# Reading an antibody interface on a FlgD/Vpr Ig-like domain

The surface covered by this antibody Fv was a stretch of β-strands and neighbouring loops on a bacterial FlgD/Vpr Ig-like domain-containing protein. It was rich in lysines, with aromatic side chains among them and the N-terminus alongside.

Target sequence: MKLSNYPNPFNPATTISFSVTQTSSFVNLDIYNIKGQKVKQLISDQLSAGQRTVIWNGTDDNGKSVSSGIYFYKLKTANFEKTKKMIFLK

Starting antibody: VH: EVQLVESGGGLVQPGRSLRLSCAASGFTFSDYEMHWARQVPGKGLEWVSGIDLMGMSKEYADSVKGRFAMSRDNAKNSLYLEMNSLRTEDTALYYCAKEIGSSGDSDNYSLDVWGQGTTVTVSS VL: DIQMTQSPSSLSASVGDRVTITCRASQSIDNYLSWYQQKPGKAPKLLINSEGTLQSGVPPWFSGSGSGTDFTLTISSLQPEDFATYYCQQIFVTRYTFGQGTKVEIK

A model of the two together, with the target as the first chain:
């Protein structure tokens, strides 16, 4: 299953790429800081199979810029869960 | 050198609990997803559970789901498996294993480093 | 869960033989499959990762092939140190299931 981001490190934005392999799956894609706190929900939706992309621009759910540092993105689908690390440099 | 060392195995009665530990060294533990696998003597490998980098996402084989709880302490470079309501079929050698981890756009989730295992025996 | 079926369960071979072990997935796993070697009393050792790459220190007479549901581990010229049990594992979806193993014995 694909899950990656580019560029990394990034400023101001990175594109997260992932795949959905089931015909239809609920998908969560969330961003966490190093303390494990969720800072952004990028996707919370039912998606069909296929290759997908979404952009994160270094903002939280309130639209406020987050600090530079290490962040994690976590993909959860019906049959797949994976967490990867990325670096935001303002 | 990359090392994983399991401990905490032993002989226990059915229905009791046991906690396994895995001490990691030689790599940045918090960068890697970690797994438990087991092997009944003379039998094949069975995947038991996996845990993400942050310890927030956990998955379990159906045979242990609801009875086993996996956790990690990244500050102590340690992985744990709490085994509750143990059954005789849980008797096995338990391995801790490290996922290769992803560098950039790699989707390689193979288990590249294994411990030597700790034996759990569940018997009346 | 995706079931992984290895064939044969065991085989006997002589040094120098070409050995072929197959692994079949219950559904397509693209190329997300790993091969492991295990010698008695030892932990499993990763041989071939999901990108088809031999791990460091793995002899060049090992190779992996296949995609979709059917995969093959080939030992082109069996050496004395290659008598072991071999496992495939799918890493396509969570609950990374193993095959039941193939024991390679001295004929």

Every structure and effect on binding described here came from computation, not experiment. H: and L: mark the antibody's heavy and light chains, each numbered sequentially, and unprefixed residues belong to the target. Each design was built on and compared with the template, the best design up to that point.

## H:Met56Ile and H:Ser102Asp

H:Met56, in CDR-H2, lay against Tyr32 and Gly36, while H:Ser102, in CDR-H3, rested on Lys84. Introduced together, these replacements were a predicted setback for binding. The isoleucine reached only Gly36, and the aspartate hardly met Lys84. Looser packing may have contributed, but neither replacement could be blamed individually.

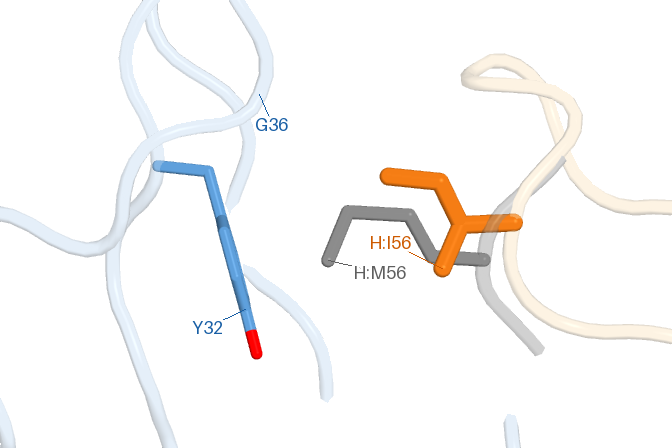
H:Met56Ile beside Tyr32 and Gly36, with the old side chain gray, the new one orange and target residues blue. Dashes in these pictures mark polar contacts in a single prediction; the text follows the consensus of the predictions, so the two can differ.

## L:Thr94Ser

L:Thr94, in CDR-L3, hydrogen-bonded backbone to backbone with Asn79 and also bonded to the backbone of Glu81. The variant's modelled grip neither tightened nor loosened, and the template stayed. Serine preserved both interactions, suggesting that threonine's methyl group was dispensable. L:Phe92 also gained a backbone bond with Met1.

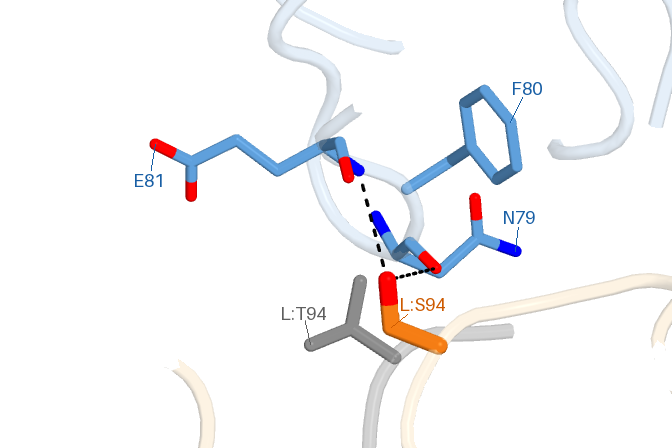
L:Thr94Ser with Asn79, Phe80 and Glu81.

## H:Asp52Phe

H:Asp52, in CDR-H2, sat against Thr83 and hydrogen-bonded to it. Given phenylalanine there, the model expected greatly diminished binding. No reliable bound arrangement emerged. A bulky ring unable to make that hydrogen bond was probably a poor fit for this polar spot.

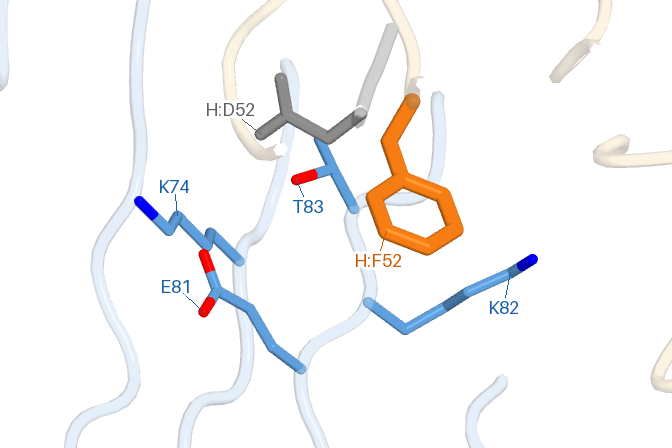
H:Asp52Phe with Lys74, Glu81, Lys82 and Thr83.

## H:Ser57Leu and H:Ser102Tyr

H:Ser57, in CDR-H2, hydrogen-bonded to Lys74 and Glu81, and H:Ser102 touched Lys84. The pair of replacements was a large setback for predicted binding, and the antibody could not be placed with confidence. Both added bulk, and leucine removed a hydroxyl suited to charged neighbours, so crowding or lost hydrogen bonds could have been responsible.

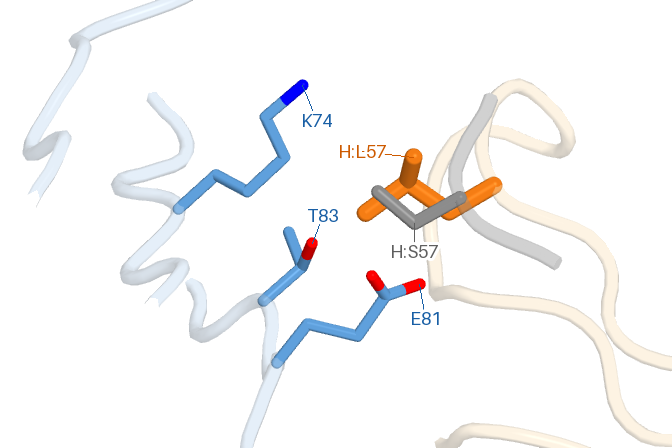
H:Ser57Leu with Lys74, Glu81 and Thr83.

## H:Asp105Ile

H:Asp105, in CDR-H3, only grazed Ser4. The computed grip of the isoleucine variant held about level, so the template was retained. Isoleucine was just as loosely engaged, which probably explained why exchanging a charge for a hydrophobic group mattered so little.

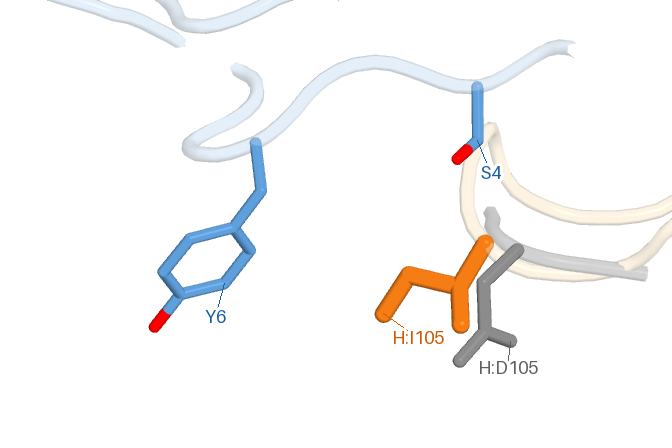
H:Asp105Ile with Ser4 and Tyr6.

## H:Ser106Glu

H:Ser106, in CDR-H3, hydrogen-bonded to Lys84 through its own backbone. Given glutamate, the model expected essentially unaltered binding, and the replacement was not kept. The bond survived, as main-chain bonds often do when a side chain changes, and the added charge found no partner.

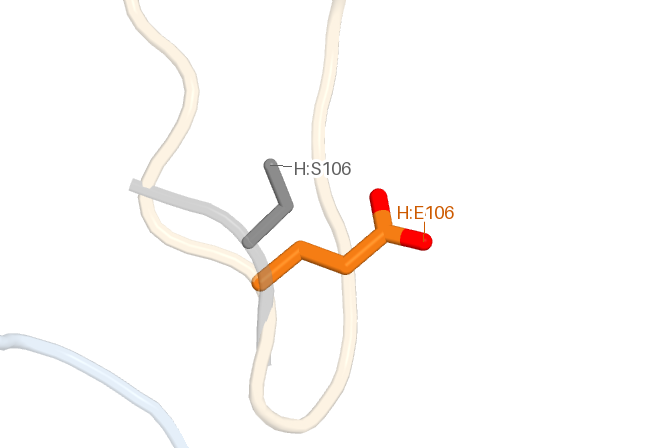
H:Ser106Glu, with no target residue near enough to be drawn.

## L:Phe92Glu, L:Val93Thr and L:Thr94Ser

In CDR-L3, L:Phe92 leaned on Thr21, L:Val93 touched Asn79, and L:Thr94 bonded to the backbones of Asn79 and Glu81. Together the replacements were a predicted improvement for binding, and this design became the template.

L:Glu92 lay against Met1 and hydrogen-bonded to its backbone, while L:Thr93 and L:Ser94 kept their predecessors' contacts. Elsewhere, H:Ser102 gained a backbone bond with Lys85 and L:Tyr32 bonded to the backbone of Lys2, although H:Glu33 lost its bond to Thr83 and H:Asp107 its packing on Lys2. An acidic residue plausibly suited the positive N-terminal region. Since L:Thr94Ser alone had been neutral, the gain probably involved one or both of the others.

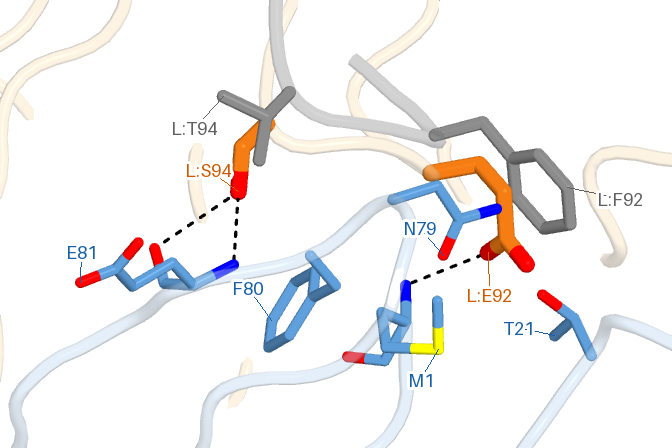
L:Phe92Glu and L:Thr94Ser with Met1, Thr21, Asn79, Phe80 and Glu81.

## H:Asp31Ser, H:Ser102Pro and H:Tyr109Lys

H:Asp31, in CDR-H1, formed a salt bridge with Lys85, whose backbone bonded to that of H:Ser102. H:Tyr109, in CDR-H3, packed against Phe80 and Lys82 and bonded to the backbone of Met1. The variant's predicted grip loosened sharply, leaving no dependable model of the complex. Any of the replacements could have hurt: serine removed a charge, proline constrained the backbone, and lysine brought positive charge toward the target's lysines.

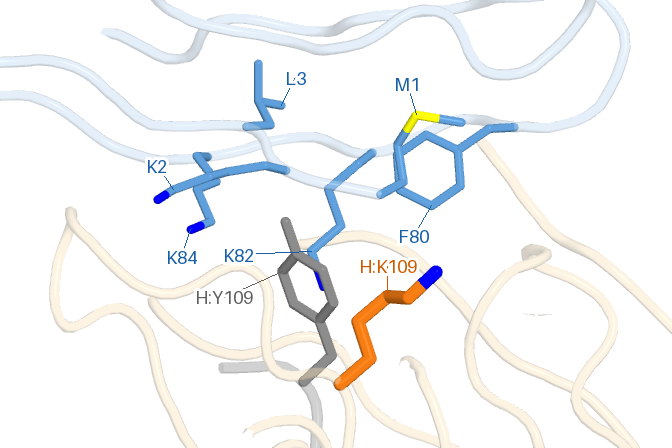
H:Tyr109Lys with Met1, Lys2, Leu3, Phe80, Lys82 and Lys84.

## H:Glu99Trp and H:Tyr109Ile

H:Glu99, in CDR-H3, made a salt bridge with Lys82, against which H:Tyr109 also packed, along with Phe80. Given both replacements, the model expected much weaker binding. Tryptophan scarcely reached Lys82, and isoleucine held no lasting contact. Stripping this lysine of a charge partner and an aromatic neighbour was the likely cost, and new contacts from H:Asp31 and H:Asp107 did not make up for it.

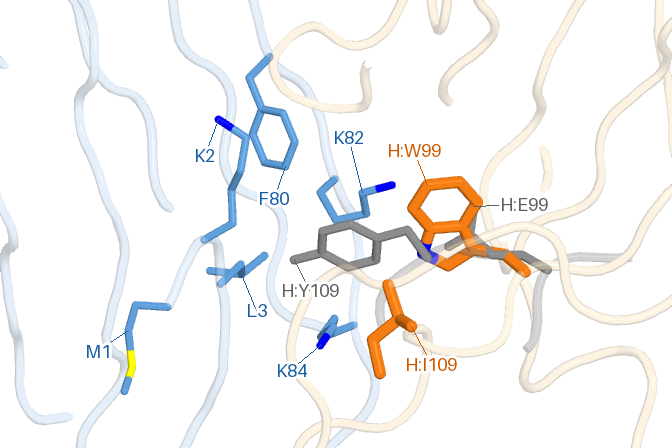
H:Tyr109Ile and H:Glu99Trp with Met1, Lys2, Leu3, Phe80, Lys82 and Lys84.

## L:Tyr32Ile

L:Tyr32, in CDR-L1, rested on Met1 and bonded to the backbone of Lys2. Isoleucine was a neutral change for predicted binding and was not carried forward. It made no stable contact, and several hydrogen bonds elsewhere disappeared, but H:Asp107 picked up contacts with Met1 and Lys2. The N-terminus seemed able to settle against alternative partners.

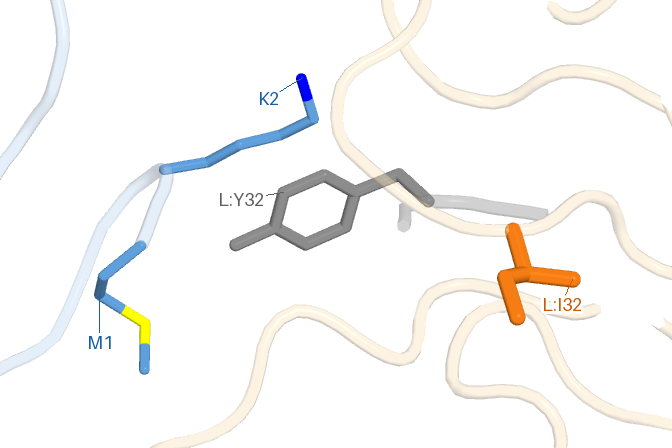
L:Tyr32Ile with Met1 and Lys2.

## H:Gly101Thr

H:Gly101, in CDR-H3, had no persistent contact with the target. The modelled grip of the threonine variant tightened, making it the new template. Threonine did not engage the target either, but new packing appeared between H:Asp31 and Lys85, H:Asp105 and Asn8, and L:Tyr96 and Lys82. The effect was presumably indirect, perhaps because replacing flexible glycine steadied the loop.

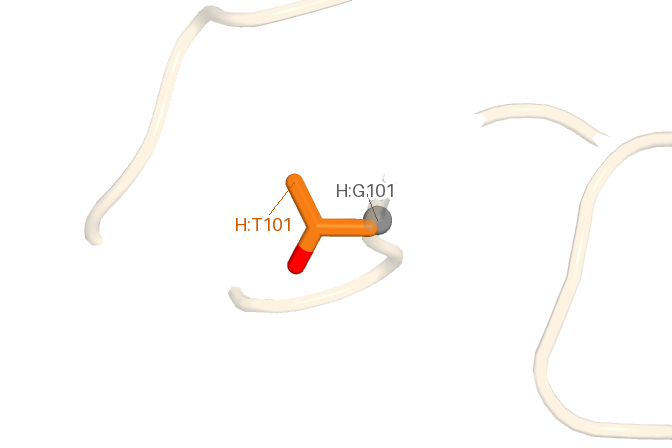
H:Gly101Thr, with no target residue within drawing range.

## H:Glu99Leu, H:Ser102Asp and L:Ile91Thr

H:Glu99 paired with Lys82, H:Ser102 bonded to the backbone of Lys85, and L:Ile91, in CDR-L3, brushed Met1. Given these replacements, the model expected diminished binding. H:Asp102 formed a salt bridge with Lys85, L:Thr91 made a backbone bond with Met1, and H:Asp107 and H:Tyr109 gained polar contacts. However, leucine left Lys82, and H:Glu33 and L:Tyr96 stopped packing against it. Losses around that lysine may have outweighed the gains, though H:Ser102Asp had also appeared in an earlier unfavourable design.

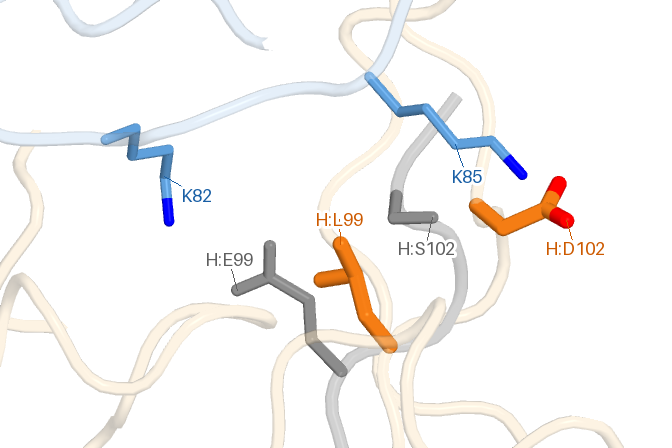
H:Ser102Asp and H:Glu99Leu with Lys82 and Lys85.

## H:Met56Thr and L:Tyr32Ser

H:Met56 packed against the target's Tyr32, while L:Tyr32 touched Met1 and bonded to the backbone of Lys2. Introduced together, the replacements were a computed improvement for binding and passed into the template.

H:Thr56 hydrogen-bonded to Lys74, which also gained a salt bridge from H:Asp52 and regained a bond from H:Ser57. L:Ser32 only skimmed Lys2, and H:Tyr109 and L:Glu92 lost contacts with Met1. The polar cluster around Lys74 was a plausible source of the gain, since threonine offered a hydroxyl that the earlier isoleucine lacked, but neither replacement was tried alone.

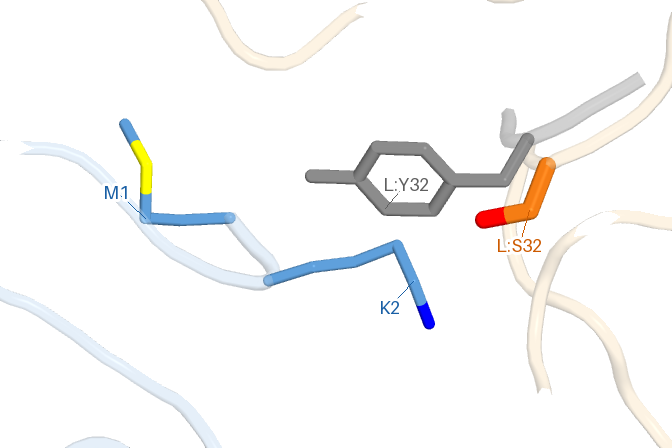
L:Tyr32Ser with Met1 and Lys2.

## H:Leu111Met

H:Leu111, in CDR-H3, made no regular contact with the target. The predicted grip of the methionine variant loosened. Methionine also stayed clear of the target, while H:Glu33 regained its bond to Thr83 and H:Met54 lost its packing there. These shifts did not explain the result, which may have reflected packing within the antibody.

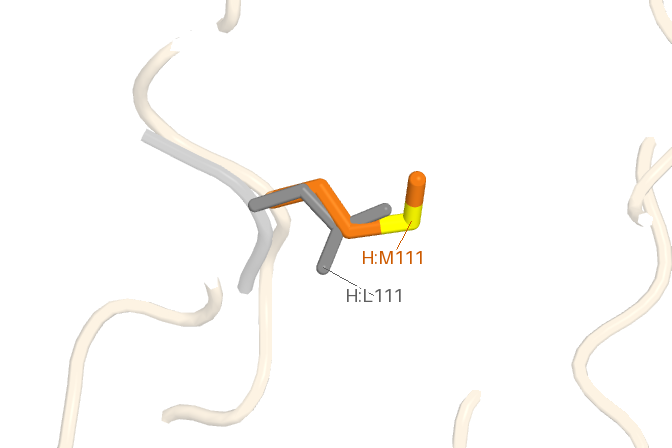
H:Leu111Met, with no target residue close enough to show.

## H:Glu99Asp

H:Glu99 still formed its salt bridge with Lys82. Given aspartate, the model expected severely diminished binding. The salt bridge persisted and H:Ser103 gained a backbone bond to Lys84, but H:Tyr109 came away from Phe80. The shorter side chain may have held the bridge only by distorting its surroundings. Charge alone could not account for this position, because the leucine-containing design had lost the bridge yet suffered less, albeit with other replacements present.

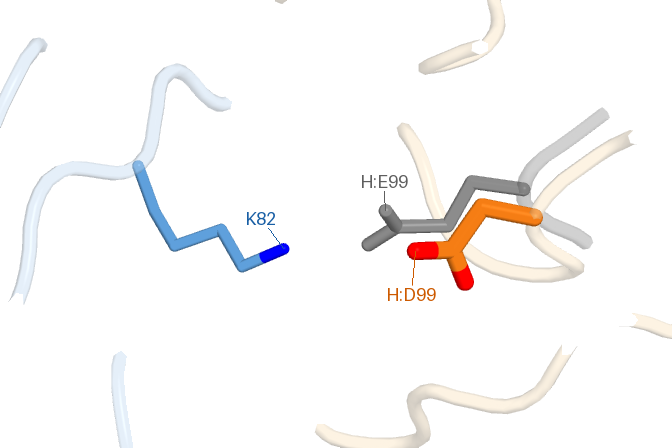
H:Glu99Asp with Lys82.

## The resulting antibody

The best design overall was the template completed by H:Met56Thr and L:Tyr32Ser, which also carried H:Gly101Thr, L:Phe92Glu, L:Val93Thr and L:Thr94Ser. Its predicted binding was far better than that of the starting antibody, and its interface was modelled with confidence.

Final sequences: VH: EVQLVESGGGLVQPGRSLRLSCAASGFTFSDYEMHWARQVPGKGLEWVSGIDLMGTSKEYADSVKGRFAMSRDNAKNSLYLEMNSLRTEDTALYYCAKEITSSGDSDNYSLDVWGQGTTVTVSS VL: DIQMTQSPSSLSASVGDRVTITCRASQSIDNSLSWYQQKPGKAPKLLINSEGTLQSGVPPWFSGSGSGTDFTLTISSLQPEDFATYYCQQIETSRYTFGQGTKVEIK

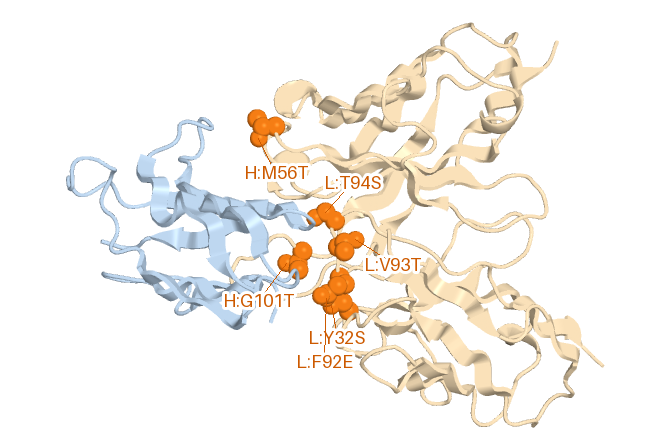
The whole final complex, with the target pale blue, the antibody pale orange and side chains that differ from the start as orange spheres.

## What this target wanted from a binder

The predictions favoured acidic and hydroxyl-bearing side chains placed precisely around the target's lysines. Lys82 was held by H:Glu33, H:Glu99 and L:Tyr96, and Lys74 by H:Asp52, H:Thr56 and H:Ser57. H:Asp31 paired with Lys85, and L:Glu92 with Lys2. Hydrophobic packing came from H:Leu53 and H:Met54 around Phe72, and from the ring of H:Tyr109 against Phe80, Lys82 and Lys84. Backbone bonds from H:Ser102, H:Gly104, H:Ser106 and L:Ser94 helped fasten the loops.

Away from direct contact, the predictions preferred threonine to glycine at H:101 and leucine to methionine at H:111. They tolerated the changes tried singly at H:105, H:106, L:32 and L:94. They argued most clearly against an aromatic ring at H:52 and against altering H:Glu99, even to aspartate. Designs that enlarged H:57 and H:102 or removed H:Tyr109 also fared badly in the model, although that evidence came only from combined replacements.